# Side-chain swaps in a minibinder against ribosomal protein uL10

The surface that the binder covers on large ribosomal subunit protein uL10 from Thermotogota is a largely nonpolar face, built from helices, short strands and loops, with charged residues around its rim. The binder is a 64-residue miniprotein that lays two helices across it. Every structure and outcome described here is computed rather than measured.

Target sequence, possibly a single domain of the protein: MLTRVQKETIVRELKDLFQRSPILALFDYKGLSVQKISELRDQIRGLGGVLRVGKNTLLRIAIKEAGFEDTNLLNQISGTNAILYAKEDADPMQVLRAMVKFAKDQPFLVPKAAIFEGQVFIGETVVDLSKLPSREELYAMLCNRLHTPIYKTVYALNGILAKLLYALEAIKTEKEKIE

Starting binder sequence: SDDEEKKEEIKENLEEASEEAQEAIEELKEEIEEGEGDIEEKKEFLVIAQYLQGMSNYLLRKLS

Modelled complex:
């Protein structure tokens, strides 16, 4: 049984993870064997990912304190819950994709939500996020959609992505460890 | 120096990208809520807009 001080420490740690992790995914793992959990943990560790089980009451408090109270994230805290997050030096999309890829063959591993730099994804949108192509391929895809009825939105997104690609190229040219 | 000026230019571009992405997110969410147009297509673009804002903010954090 956790003391009040231990619970407060855990909540503080979880709050920091929700606020600062480049990516944090919430998933249901009920029924997943210990062997499969260990396989997932090992696969993501090489990518800078960490798997942590949390008590639902502490997760709810941390979500509220981290500023995600008005999102559907709290509604996902039911049953068994674990979090998978990326350390600050990890590629957040690599970590997310590894989890989702593992889940494809594991019906007991159910991705429920993800937070990517403050953006909340719920349910199937977690998988949709993981399926986004490379930034260069995304740019080509958006360019091909400029003639559709939603062209104003596509044009805006294309401009945003162009700024990202420019920044990534500039950072890569400077030979710095920033992704 | 040149490196500091280039770093500031990159930061300004990323800040603009983050703001533009937020505007797109808000517009798409409103349109989806109102049932305007092709909802499934707008949901697809909402995921993209959220990803783009996330990437912009991630890179801003790395440069700071």
């Amino acid at each position: 049984m956790l003391t009040r001080v231990q619970k407060e420490t855990i909540v503080r740690e979880l709050k920091d993870l929700f606020q600062r992790s480049p990516i944090l995914a919430l998933f249901d793992y009920k029924g997943l064997s210990v062997q499969k959990i260990s396989e997932l943990r090992d696969q993501i560790r090489g990518l800078g990912g960490v798997l942590r089980v949390g008590k639902n009451t502490l997760l709810r408090i941390a979500i509220k304190e981290a500023g995600f109270e008005d999102t559907n994230l709290l509604n996902q805290i039911s049953g068994t819950n674990a979090i998978l997050y990326a350390k600050e030096d990890a590629d957040p999309m690599q970590v997310l994709r590894a989890m989702v890829k593992f889940a494809k063959d594991q019906p007991f591993l159910v991705p429920k939500a993800a937070i990517f730099e403050g953006q909340v994804f719920i349910g199937e949108t977690v998988v949709d996020l993981s399926k986004l192509p490379s930034r260069e391929e995304l740019y080509a895809m958006l360019c091909n959609r400029l003639h559709t009825p939603i062209y104003k939105t596509v044009y805006a997104l294309n401009g945003i992505l162009a700024k990202l690609l420019y920044a990534l190229e500039a950072i890569k040219t400077e030979k710095e460890k920033i992704e | 120096s040149d490196d500091e000026e280039k770093k500031e230019e990159i930061k300004e571009n990323l800040e603009e990208a983050s703001e533009e992405a937020q505007e797109a997110i808000e517009e798409l969410k409103e349109e989806i809520e109102e049932g305007e147009g092709d909802i499934e297509e707008k949901k697809e673009f909402l995921v993209i807009a959220q990803y783009l804002q996330g990437m912009s903010n991630y890179l801003l954090r790395k440069l700071s």

At the outset, the binder's first helix runs along the target helix bearing I160, K163 and A167. Its second helix makes most of the contacts, reaching from the target's R145 past L129 and L157 to E117 and the loop at E88. Each mutant is compared with the parent sequence, meaning the best design up to that point. All swaps are in the binder.

## S18->A, N57->R, Y58->F and K62->Q

With S18->A, N57->R, Y58->F and K62->Q together, predicted binding is stronger. Position 18, in the first helix, has no steady contact before or after. Late in the second helix, N57 only grazes the target's E117, whereas R57 packs against it and hydrogen-bonds to its backbone. F58 gives up the tyrosine's hydrogen bond to the backbone of target A90 but packs there, still touching P22, P92 and E117. Q62 keeps the lysine's bond to the backbone of target E88.

Nearby, binder R61 gains a bond to the backbone of target R20, while binder Q50 loses one to target V120. An arginine beside a glutamate is a plausible source of the gain, but no swap can be credited alone. This mutant becomes the parent sequence.

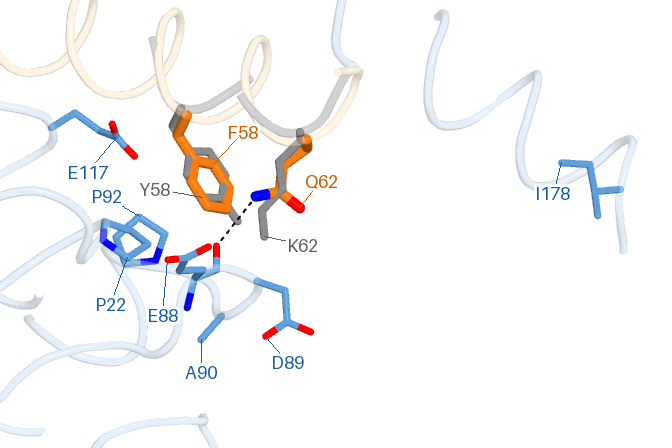
Y58->F and K62->Q near target P22, E88, A90, P92 and E117, with old side chains in gray, new ones in orange and target residues in blue. Throughout, dashed lines are the polar contacts of just the one model drawn; the description keeps to bonds found in a majority of the models.

## A17->V

A17->V leaves predicted binding about the same. In the first helix, alanine packs against the target's K163, and valine reaches L164 as well. However, binder A21 loses contact with target I160, and binder L52 with target L157. The extra bulk seems to trade one contact for another, and A17 stays.

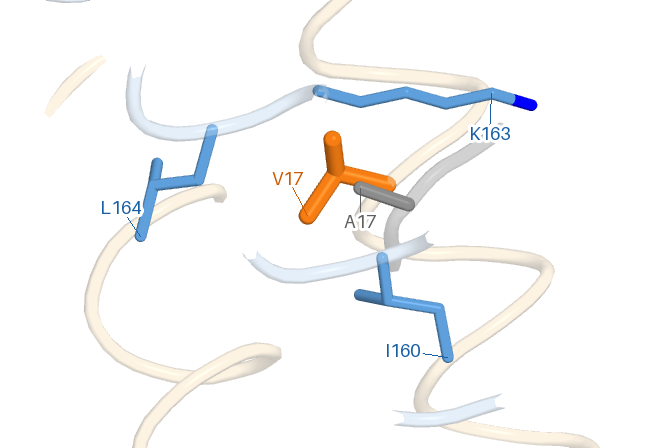
A17->V beside target I160, K163 and L164.

## Q53->Y

Predicted binding is stronger after Q53->Y. The glutamine, midway along the second helix, both packs against the target's Q119 and hydrogen-bonds to it. Tyrosine keeps only the packing, while binder V47 regains a contact with target T125. A broad ring may cover Q119 better than a flexible amide does, and an exposed hydrogen bond is often worth little because water competes for it. Y53 joins the parent sequence.

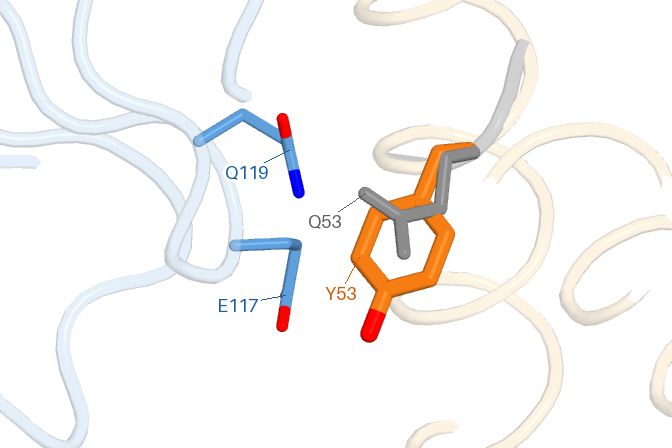
Q53->Y with target E117 and Q119.

## E9->V

The swap E9->V makes no appreciable difference to predicted binding. E9, early in the first helix, just brushes the target's Y166, and valine has no steady contact at all. The position appears too peripheral for the lost charge to matter, and the parent sequence is kept.

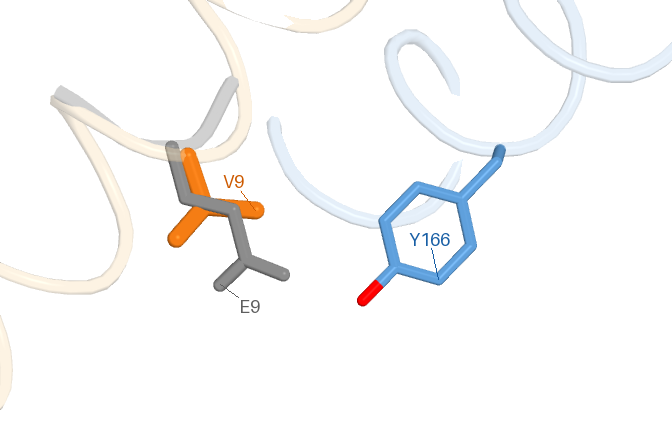
E9->V near target Y166.

## E9->R, A24->L, L28->E and F45->A

Combining E9->R, A24->L, L28->E and F45->A makes predicted binding far weaker. The mutant cannot be placed reliably on the target, so only the old contacts are informative. E9 and A24 lie at the fringes of the target's Y166 and L157, L28 packs against T153, and F45 spans L142, R145, I150, V154 and L157.

Three of the swaps thus reshape the same end of the interface, adding bulk, introducing a charge and removing a ring. They may disturb the packing of the binder's own helices too, but their effects cannot be separated. None is retained.

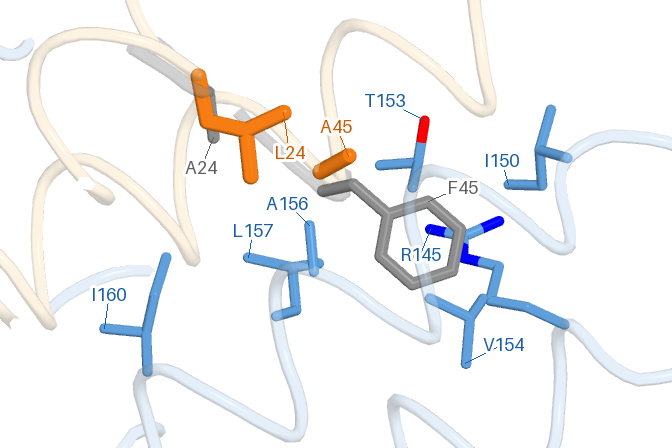
F45->A and A24->L with target R145, I150, T153, V154, L157 and I160.

## L28->I, I48->V, Q50->R and R61->E

The mutant carrying L28->I, I48->V, Q50->R and R61->E also has far weaker predicted binding, again without a trustworthy placement. In the parent sequence, L28 touches the target's T153, I48 packs against L138 and L157, and Q50 hydrogen-bonds to Q119 while resting on F121. R61 forms a salt bridge with target E117 and a bond to the R20 backbone.

Glutamate at 61 would face a like charge, and valine at 48 would fill less of a nonpolar patch. Either could contribute, as could the other swaps. The parent sequence stands.

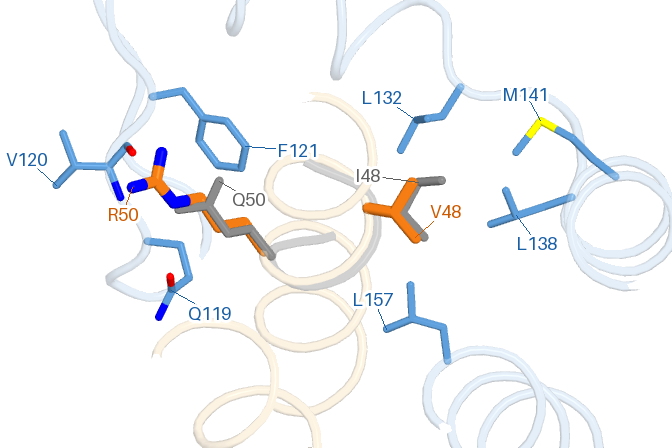
I48->V and Q50->R, with the mutant laid onto the parent sequence's pose, near target Q119, F121, L138 and L157.

## Q22->S

Predicted binding holds steady with Q22->S. From the first helix, Q22 hydrogen-bonds to the target's Q119, whereas the shorter serine makes no lasting contact. That bond appears dispensable, perhaps because binder Q50 and Y53 already engage Q119. With nothing gained, Q22 remains.

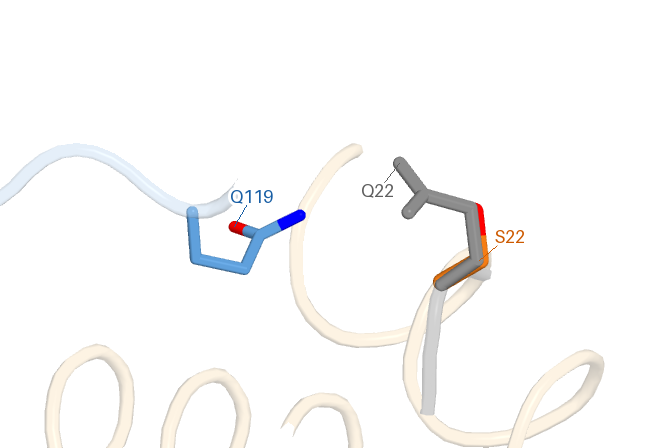
Q22->S beside target Q119.

## E9->N, I48->M, Y51->I and M55->L

E9->N, I48->M, Y51->I and M55->L together give far weaker predicted binding. N9 has no steady contact, and the other swaps rearrange the center of the interface. Y51 lies among the target's M93, L129, L132 and L138 and hydrogen-bonds to R135; isoleucine touches only F121 and L129. M48 keeps target L138 but exchanges L157 for P133 and M141. L55 retains the methionine's contacts with target F116 and L164 and adds L132. Binder E44 also loses its salt bridge to target R145.

The central side chains are all still hydrophobic, which suggests that shape and reach matter here. Losing the tyrosine is a likely contributor, though it is not isolated. The mutant is set aside.

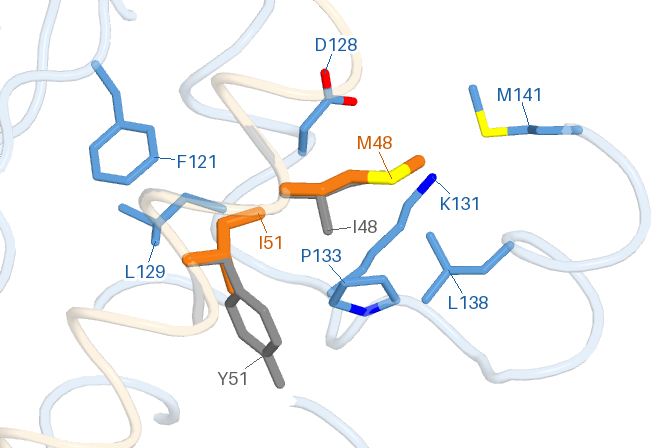
Y51->I and I48->M among target F121, L129, P133, L138 and M141.

## D3->E, Q50->R, Y53->A and R57->P

Predicted binding is far weaker with D3->E, Q50->R, Y53->A and R57->P. Position 3 remains an acid close to the target's acidic E174. R50 keeps target F121 but loses the glutamine's hold on Q119, which A53 still touches with a much smaller side chain. P57 hardly reaches target E117, and binder Q62 loses its bond to the target's E88 backbone.

Proline lacks the backbone hydrogen that a helix needs, so it may distort the end of the second helix. Reduced coverage of Q119 is another possible cause. These swaps are dropped.

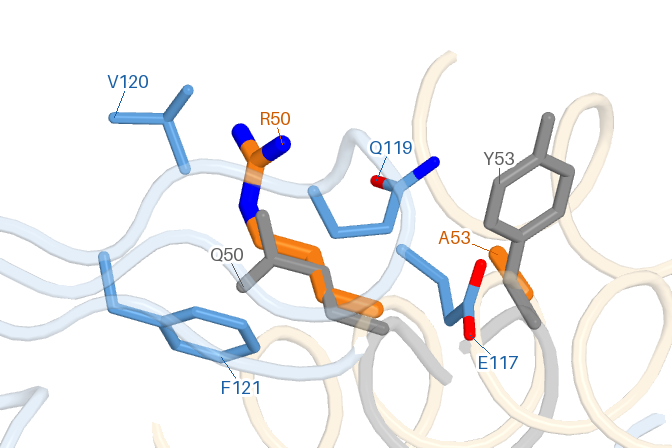
Q50->R and Y53->A against target E117, Q119, V120 and F121.

## A17->L, F58->L, L59->I and L63->F

The set A17->L, F58->L, L59->I and L63->F yields weaker predicted binding. Each new side chain keeps its predecessor's partners: L17 the target's K163, L58 its P22, P92 and E117, I59 its L168, and F63 its I171. L17 also reaches target I160 and L164, and I59 reaches L164.

The losses lie elsewhere. Binder I10 and A21 part from target A167 and I160, and binder Y51 loses its bond to target R135. The altered shapes may shift how the helices sit, so touching more residues locally need not mean a better fit. The parent sequence is unchanged.

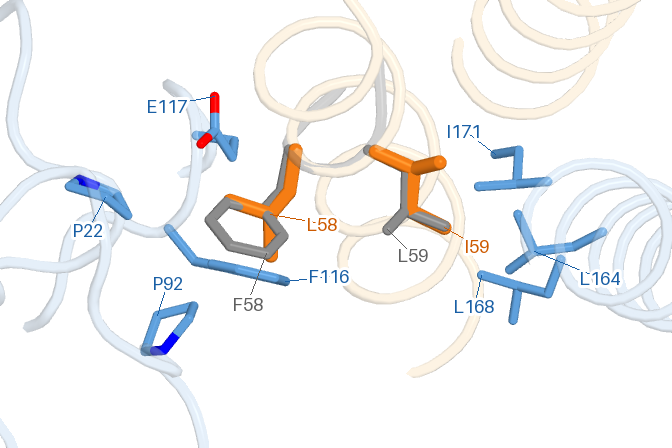
F58->L and L59->I near target P22, P92, E117, L164 and L168.

## E41->R

On its own, E41->R makes predicted binding far weaker. E41, near the start of the second helix, forms a salt bridge with the target's R145 and packs against I150. Arginine still touches I150 but puts a positive charge next to R145. Binder K42 loses target I150, and Y51 again loses its bond to target R135. Charge repulsion is the simplest explanation, and E41 is kept.

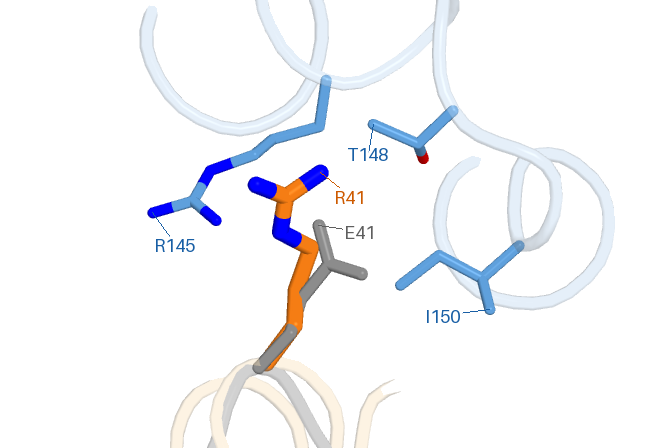
E41->R with target R145, T148 and I150.

## N13->D

N13->D has little effect on predicted binding. Asparagine and aspartate alike only skim the target's K163 and Y166 from the first helix. The new charge forms no salt bridge with the lysine, which may be why it brings no benefit. N13 stays.

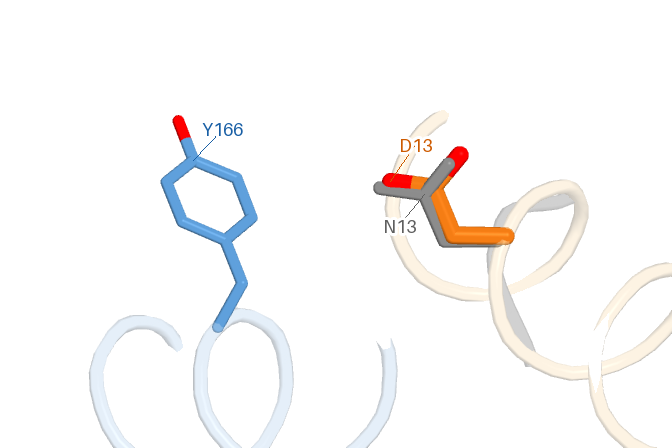
N13->D near target Y166.

## Y51->F

Y51->F results in weaker predicted binding. Phenylalanine preserves the packing against the target's M93, L129, L132 and L138 and adds F116, but it cannot hydrogen-bond to R135. Since only the hydroxyl is removed, this pocket appears to favor a ring with a polar tip. That reading also fits the earlier isoleucine mutant, which lacks both features. The parent sequence keeps Y51.

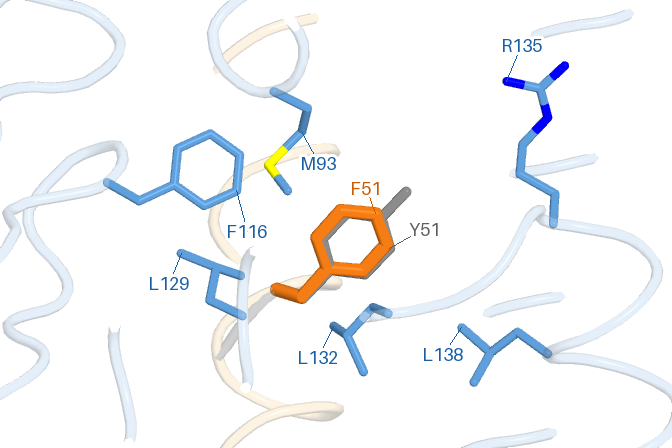
Y51->F among target M93, F116, L129, L132, R135 and L138.

## F45->E

With F45->E, predicted binding is stronger. Phenylalanine packs against the target's L142, R145, I150, V154 and L157, while glutamate touches only V154. Binder L28 and K42 lose target T153 and I150, and binder E41 loses its salt bridge to R145. In return, binder Y51 packs against target P133 and hydrogen-bonds to its backbone.

The contacts do not fully explain the gain. An acid may suit the neighborhood of target R145 and K152, although E45 forms no salt bridge, or the swap may let Y51 settle better. Because the E41 bridge can be lost here, the penalty for R41 probably reflects repulsion more than a missing bond. E45 enters the parent sequence.

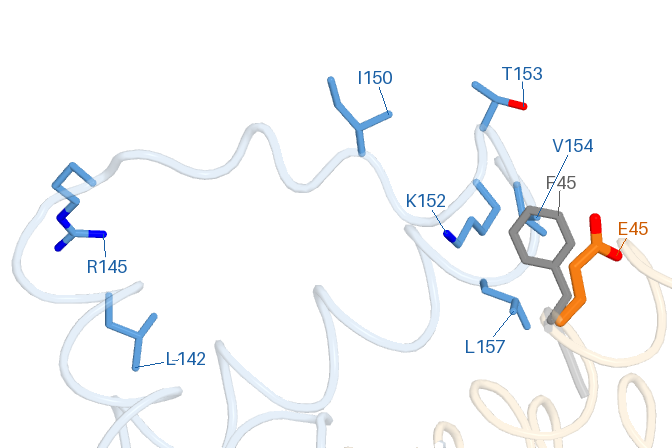
F45->E with target L142, R145, I150, K152, V154 and L157.

## E45->L, Y53->Q, R57->I and Q62->K

Far weaker predicted binding follows E45->L, Y53->Q, R57->I and Q62->K. Leucine extends position 45 from the target's V154 to I150, T153 and L157, and binder L28 and K42 recover their contacts, but Y51 loses target P133. Q53 regains its hydrogen bond to target Q119. I57 packs against target E117 without a complementary charge, and K62 merely grazes target D89 instead of bonding to the E88 backbone.

The mutant reverses the favorable Q53->Y and removes the acid at 45, so several losses may add up. None of these swaps is carried forward.

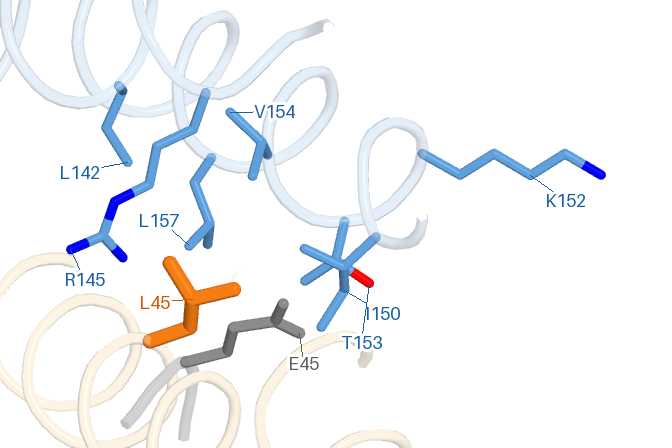
E45->L with target I150, T153, V154 and L157.

## The resulting design

The best design overall is the F45->E mutant, which also carries S18->A, Q53->Y, N57->R, Y58->F and K62->Q. Its predicted binding is far stronger than that of the starting binder, and its interface is modelled with confidence.

Final binder sequence: SDDEEKKEEIKENLEEAAEEAQEAIEELKEEIEEGEGDIEEKKEELVIAQYLYGMSRFLLRQLS

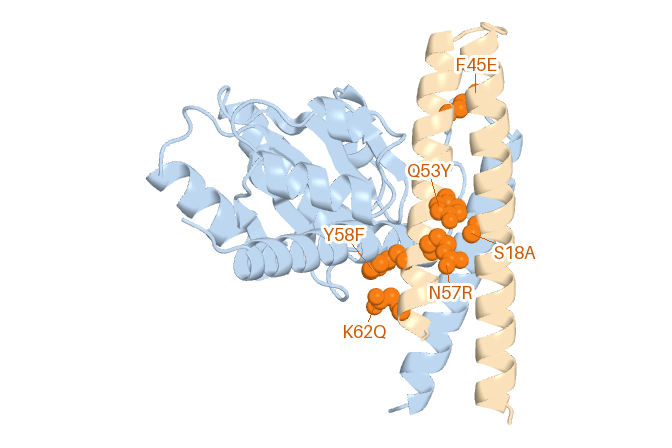
The whole final complex, with the target in pale blue, the binder in pale orange and the side chains that differ from the start as orange spheres.

## What the predictions favor on this surface

The second helix carries the interface. At its center, the predictions favor tyrosine at binder position 51, with the ring among the target's M93, L129 and L132 and the hydroxyl bonded to R135 or the P133 backbone. Around it, binder I48, L52, M55 and L59 supply nonpolar packing along the target's L157, L161, L164 and L168, although their individual contributions are untested.

Along the target's strands and loops, the favored binder has an aromatic ring at 53 and a glutamine at 50 against Q119, arginines at 57 and 61 beside E117, phenylalanine at 58 against P22 and P92, and glutamine at 62 by E88. Only Y53 is supported by a single swap. Near the target's R145, glutamate is preferred to arginine at binder position 41 and to phenylalanine at 45. In the first helix, positions 9, 13, 17 and 22 tolerate the single swaps tried, without benefit.

The predictions argue most directly against a positive charge at 41 and against removing the hydroxyl at 51. Combined mutants also counsel caution with proline in the second helix, an acid facing target E117, arginine at 50, and reshaping several nonpolar residues at once. Extra hydrophobic contact alone is not a dependable route to stronger predicted binding on this surface.